Mutations in a minibinder against acylphosphatase

The target is a bacterial acylphosphatase: MSEGAIRRRVVVWGGVQGVGYRWSCAREAGRLGVTGRVRNLGSGEVEIVAEGPRDAVESLVAWARHGPARAEVRGVDVTEEEPRGAIGFRVDS

The starting binder is: SYRYVMYLLELLRKGIDPDRAADELIKLIKGADPDTLQDIAKKAKAFPSKEHKIRILKALIAESAKYVDNEDEPAYKILYDQFKAQLARVLAE

A model of the two together, with the target as the first chain:
């Protein structure tokens, strides 16, 4: 039960698709204990939904600003959302 | 590019010029990131041709096999195992 959990939607733009971003994000989320999902958007961005303890979610967002070595992140847009009780961390296409 | 990969996958799904689409896709599999390799395998499930499924899966196996011993890139070992399992299922059809 994730008492005190927060949820954030993070949209990442730049050279972020086709660079292993989603796989790396899921690995980082697993390490941090963050639930949610990551997917490519048709417009060229990567969308992350991250839910969990505040410190874990903040750490994943900090990671997302840089991404994996191949990524060229030019910016992120972070939005707070109400927690939904996400289970696991999914990688979508 | 990632968008071109998606286009070729759609040609293969629709059976439009699939031999040429497969030839081009195999060139793009070389050096592709783990996310792209996984996306290709997922989309291959929808190809109408068993032959093209086999060709693409063999290329995915060959590419991921190059990096299975790389502890810094554990995704390739996981994907290699998954691609081999997928190929085995296709061959049993």

Every structure and outcome here reflects a prediction model's view of the interface, not a lab measurement.

The starting binder is the first reference, meaning the best design so far. The first design puts alanine in place of its Pro18, a helix 2 residue with no stable target contact. Following this mutation, the binder is predicted to bind more tightly. Ala18 makes no stable contact either, so the benefit may be indirect, since alanine suits a helix better than proline does. This design becomes the reference.

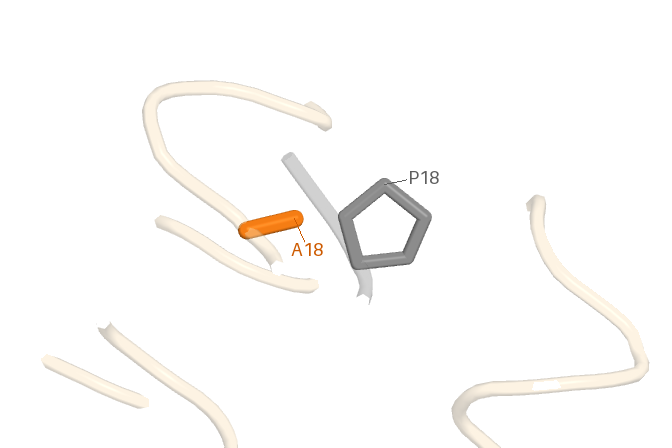
Alanine in place of Pro18, with the old side chain gray and the new one orange; target residues, blue in close-ups, are too distant to appear here. The close-ups each come from a single predicted structure, whose polar contacts are dashed; the description keeps to bonds found in a majority of the models.

Next come asparagine in place of Asp35 and leucine in place of Asp72. In binder helix 3, Asp35 lies against the target's Gly20, Arg22 and Trp23, hydrogen bonds to the backbone of Tyr21, Arg22 and Trp23, and forms a salt bridge with Arg22. Asp72, in a loop, grazes target Arg27. The pair seems to hurt predicted binding badly, and no reliable pose emerges. Losing the charge at 35 is a plausible cause, but neither mutation is tested alone.

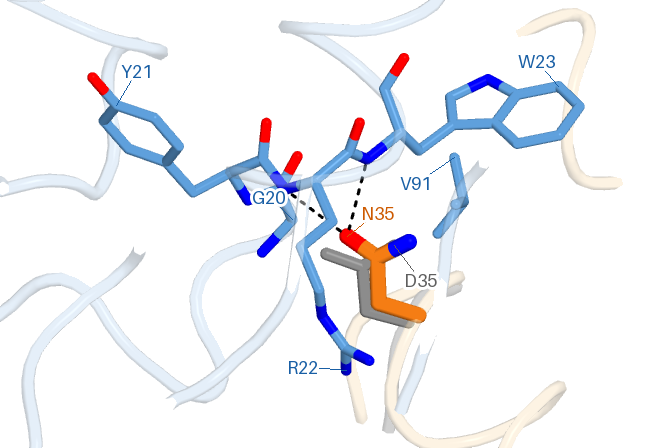
Asparagine in place of Asp35, with target Gly20 through Trp23 and Val91.

Glutamine in place of Gly31, a binder loop residue that brushes target Arg70, comes with leucine in place of Asp35. The predicted binding outlook is strongly negative, and the binder cannot be placed with confidence. Leucine can make none of the aspartate's side-chain hydrogen bonds, though the glutamine may contribute too.

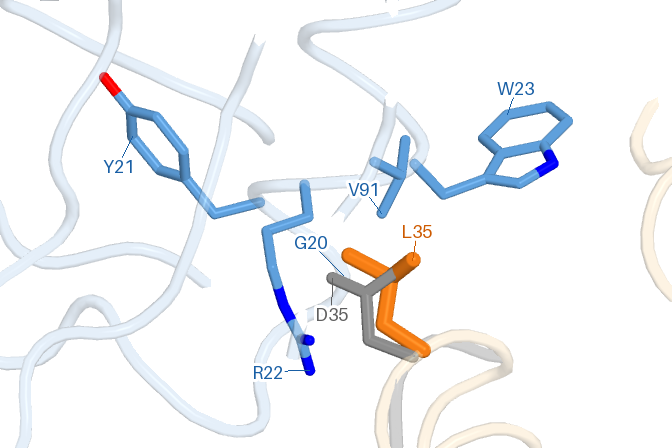
Leucine in place of Asp35, overlaid on the reference pose, with target Gly20 through Trp23.

Threonine in place of Asp33 changes a binder loop residue that covers target Gly18, Val19 and Gly20 and hydrogen bonds to the Gly20 backbone. This binder is expected to bind less tightly. Thr33 rests only on Gly20. The binder's Gln38 and Lys42 gain contacts with target Trp23 and Ser93 respectively, but these apparently do not make up for covering less of the target loop.

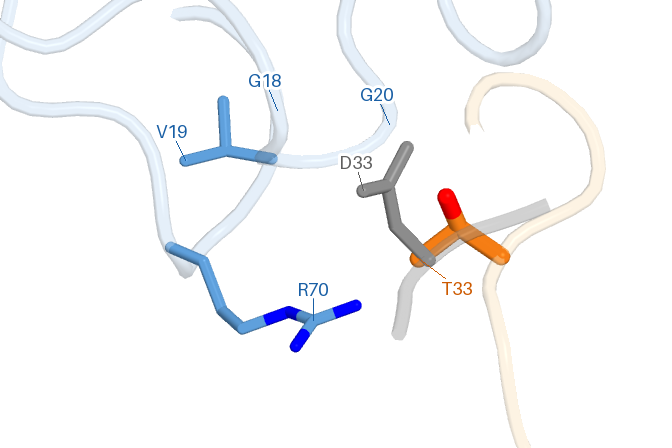
Threonine in place of Asp33, with target Gly18, Val19, Gly20 and Arg70.

Histidine goes in place of Asp39, which reaches from binder helix 3 to form a salt bridge with target Arg22 and a hydrogen bond with Ser93. The mutation seems to hurt modelled binding severely. No convincing pose remains, probably because a mostly neutral ring cannot replace the arginine's negative partner.

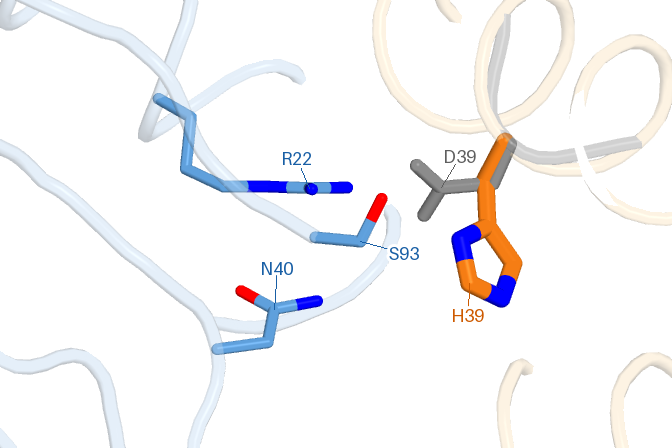
Histidine in place of Asp39, overlaid on the reference pose, with target Arg22, Asn40 and Ser93.

Tyrosine in place of Asp35 changes only the binder residue that bonds to the target backbone from Tyr21 to Trp23. The computed outlook is strongly negative, with no dependable pose. Those residues begin a target helix, where exposed backbone NH groups typically welcome a small carboxylate, so a bulky neutral ring is probably a poor match.

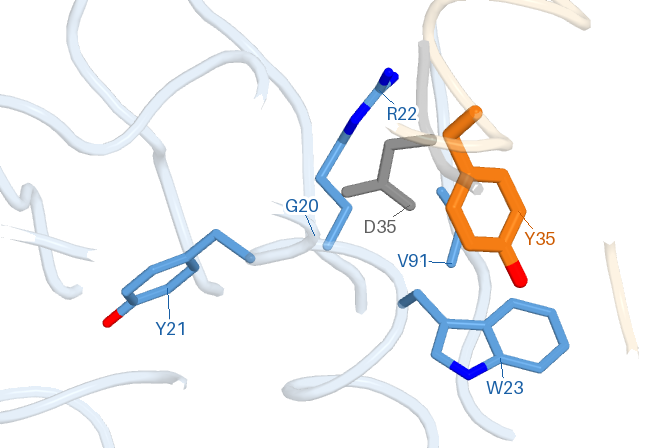
Tyrosine in place of Asp35, with target Gly20 through Trp23 and Val91.

Proline goes in place of Arg3, which sits in binder helix 1 and only skims target Gly42 and Ser43. This binder is predicted to bind about as tightly as the reference, which stays unchanged. Pro3 has no lasting target contact. There is little to lose here, and proline is often tolerated in a helix's first turn.

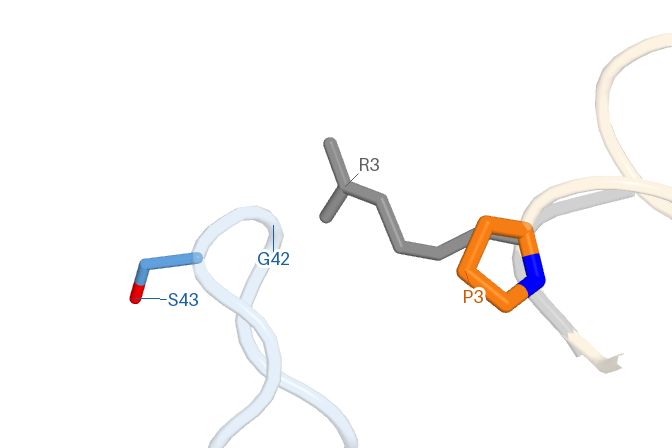
Proline in place of Arg3, with target Gly42 and Ser43.

Glutamate in place of Asp35 keeps the charge facing target Arg22 and lengthens the binder side chain by one carbon. It seems to hurt predicted binding greatly, leaving the pose uncertain. Charge alone is apparently insufficient: the carboxylate probably has to sit at just the distance that serves both the backbone and the arginine.

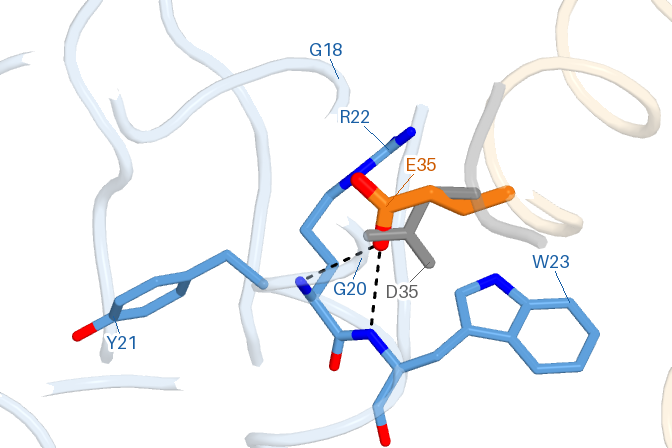
Glutamate in place of Asp35, with target Gly18 and Gly20 through Trp23.

Another design has serine in place of Thr36, in binder helix 3, and tyrosine in place of Ala75, in helix 5. Thr36 grazes target Gly18, while Ala75 rests on target Trp23. The predicted outlook is negative. Both new residues keep the same contacts, so these do not explain the decline, and neither mutation can be singled out.

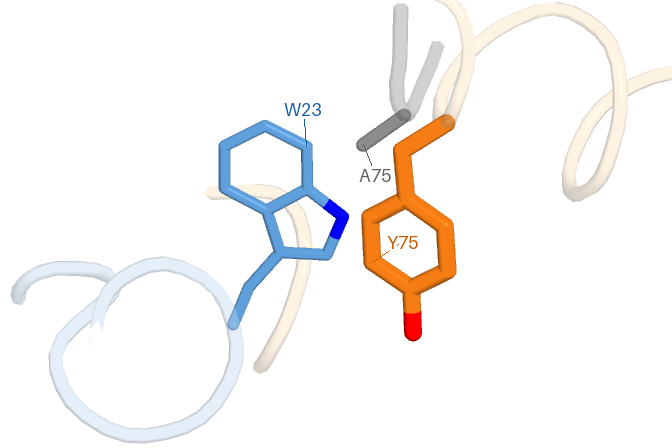
Tyrosine in place of Ala75, with target Trp23.

Tyrosine goes in place of Asp39, the binder's partner for target Arg22 and Ser93. Following this mutation, binding is expected to be much weaker. The binder finds no reliable pose, and as with histidine, the missing salt bridge is a likely reason.

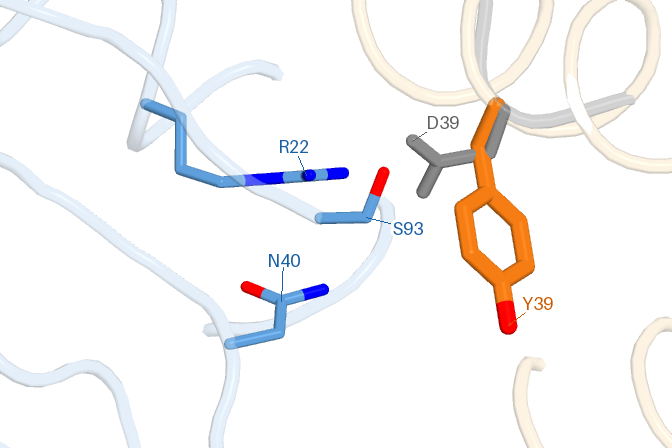
Tyrosine in place of Asp39, overlaid on the reference pose, with target Arg22, Asn40 and Ser93.

Two binder loop mutations come together: tyrosine in place of Asp33, which lies along target Gly18 to Gly20, and glutamate in place of Asp72, which brushes target Arg27. The pair seems to help predicted binding, and both enter the reference. Tyr33 gives up the hydrogen bond to Gly20 but, unlike threonine, still covers the whole stretch. The backbone of Glu72 hydrogen bonds to Arg27. Elsewhere, the backbone of binder Asp35 bonds to target Arg22, and binder Gln38 gains packing and a hydrogen bond with target Trp23. The interface may be better seated overall, though the credit cannot be divided.

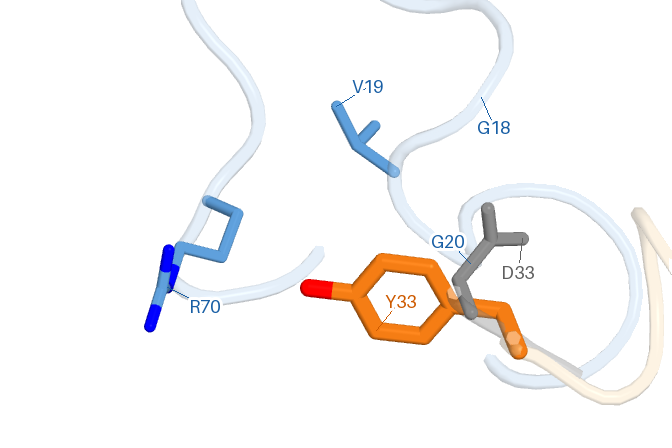
Tyrosine in place of Asp33, with target Gly18, Val19, Gly20 and Arg70.

Methionine goes in place of Gln38, in binder helix 3. The glutamine now hydrogen bonds to target Trp23 and the Val91 backbone, and lies against Trp23 and Ser93. The modelled outlook is strongly negative, with no trustworthy pose. Methionine is similar in size but lacks the amide, which suggests that the hydrogen bonds matter.

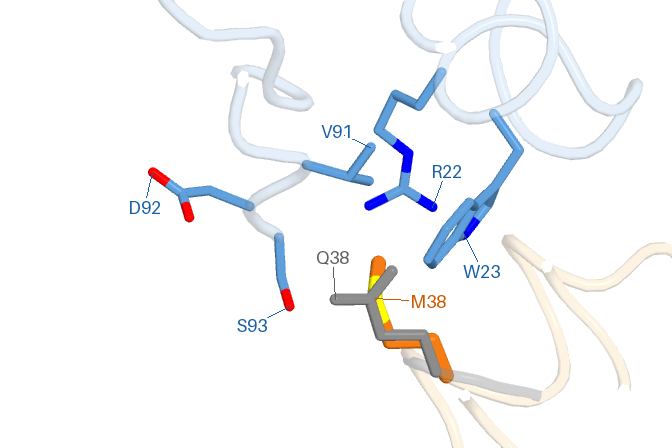
Methionine in place of Gln38, with target Arg22, Trp23 and Val91 through Ser93.

Lysine in place of Glu72 and valine in place of Ala75 alter binder residues that meet target Arg27 and Trp23 respectively. This binder is predicted to bind far less tightly. Val75 still rests on Trp23, but Lys72 only grazes Arg27. Binder Gln38 loses its hold on target Val91 and Ser93, and binder Lys42 loses its bond to the Ser93 backbone. Repulsion from the arginine, extra bulk at 75, or both could be shifting the binder.

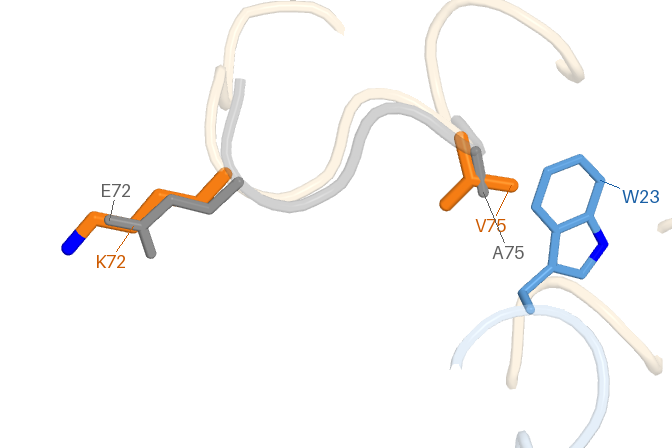
Valine in place of Ala75 and lysine in place of Glu72, with target Trp23.

Threonine goes in place of Tyr2, which extends from binder helix 1 to lie on target Gln17 and Gly18 and hydrogen bond to Asn40. The mutation seems to hurt computed binding badly, and no clear pose results. Threonine also has a hydroxyl, but probably lacks the reach and surface of the ring.

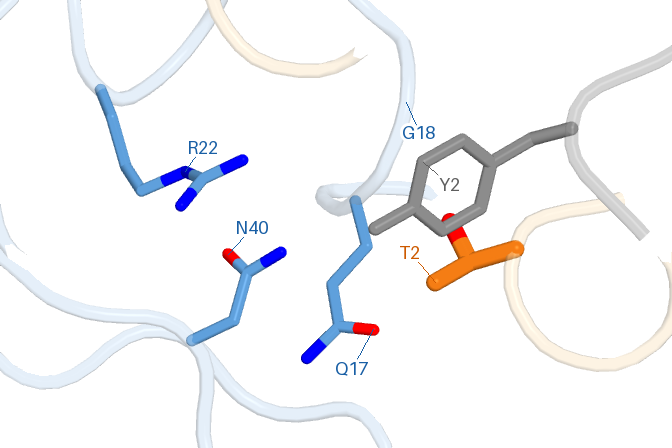
Threonine in place of Tyr2, with target Gln17, Gly18, Arg22 and Asn40.

Histidine in place of Lys42 changes a residue in binder helix 3 that touches target Ser93 and hydrogen bonds to its backbone. The predicted outlook is positive, and this design becomes the reference. His42 still lies against Ser93 but lacks the hydrogen bond, and binder Gln38 no longer packs there. The contacts do not account for the gain.

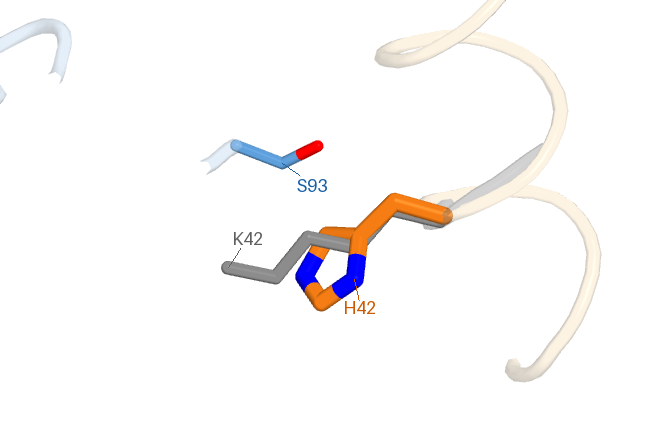
Histidine in place of Lys42, with target Ser93.

Tyrosine in place of Asp39 is tried again on this reference, where the binder's aspartate makes only the salt bridge to target Arg22. Binding is expected to be much weaker. The pose is again unresolved, which points to the charge pairing as this position's main contribution.

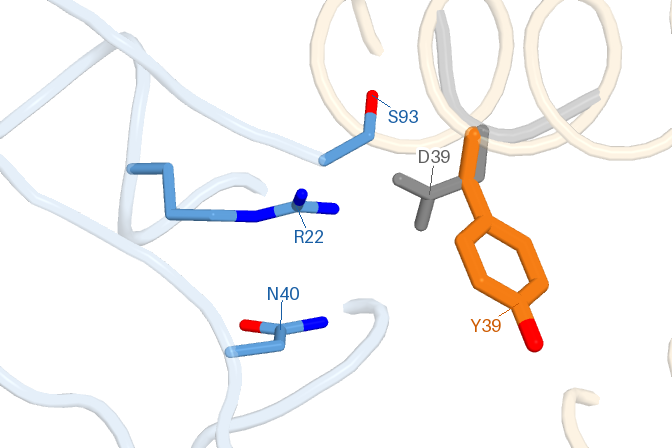
Tyrosine in place of Asp39, overlaid on the reference pose, with target Arg22, Asn40 and Ser93.

Aspartate goes in place of Tyr2, the binder's contact with target Gln17, Gly18 and Asn40. It seems to hurt predicted binding. Asp2 only skims Gly18 and makes no bond to Asn40. As with threonine, a short side chain apparently cannot span this patch.

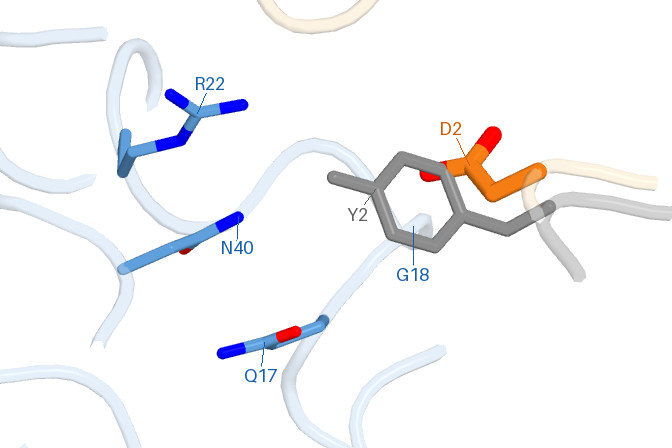
Aspartate in place of Tyr2, with target Gln17, Gly18, Arg22 and Asn40.

Tryptophan goes in place of Leu79, which sits in binder helix 5 against target Trp23. The computed outlook is strongly negative. Trp79 still touches Trp23, and binder Asp39 gains a hydrogen bond to target Ser93, but binder Gln38 and Ile78 both lose contact with Trp23. The larger ring probably disrupts the fit of its neighbours.

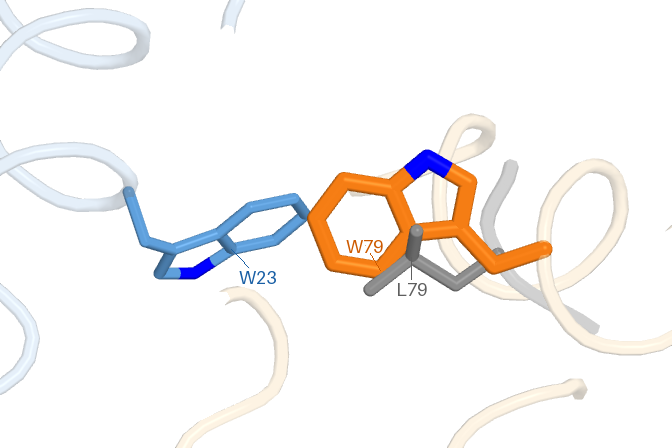
Tryptophan in place of Leu79, with target Trp23.

Valine in place of Ile78 shortens another residue of binder helix 5 that lies on target Trp23. This binder is predicted to bind about as tightly as the reference, so the mutation is not kept. Val78 preserves the hydrophobic contact, which seems sufficient even though binder Gln38 stops packing against Trp23.

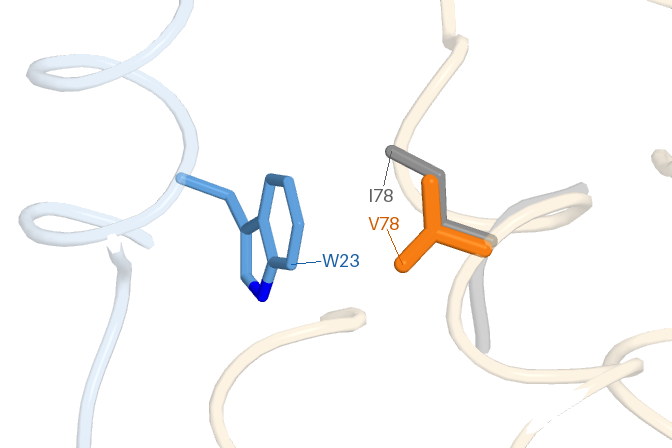
Valine in place of Ile78, with target Trp23.

The best design overall has alanine in place of Pro18, tyrosine in place of Asp33, histidine in place of Lys42 and glutamate in place of Asp72. It is predicted to bind far better than the starting binder, with a confidently modelled interface.

Its sequence is: SYRYVMYLLELLRKGIDADRAADELIKLIKGAYPDTLQDIAHKAKAFPSKEHKIRILKALIAESAKYVDNEEEPAYKILYDQFKAQLARVLAE

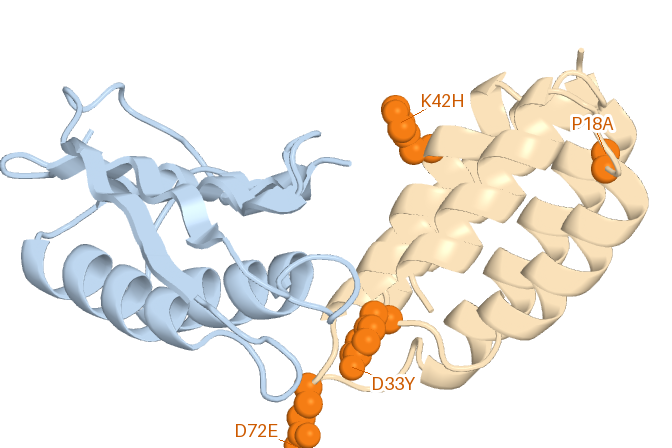
The final complex, with the target pale blue, the binder pale orange and the side chains that differ from the start as orange spheres.

Against this target, the predictions favor a precise polar core on binder helix 3. Asp35 meets the target backbone from Tyr21 to Trp23 and pairs with Arg22, and even glutamate cannot stand in for it. Binder Asp39 also pairs with that arginine, while the amide of Gln38 links target Trp23 and Val91.

Around that core, they favor broad coverage of the target's Gln17 to Gly20 loop, supplied by binder Tyr2 and Tyr33. Target Trp23 is best surrounded by modest hydrophobic side chains: binder Pro34, Ala75, Leu79 and either isoleucine or valine at 78. At the edges, binder His42 lies against target Ser93, and an acidic binder loop faces target Arg27, with Glu73 making the salt bridge in the final design. Away from the interface, alanine is preferred to proline at binder position 18.

The predictions disfavor replacing either core aspartate, removing the amide at 38, putting short side chains at 2 or threonine at 33, and putting tryptophan at 79. Larger residues at 75 and a positive charge at 72 also look unfavorable, though each is seen only alongside another mutation.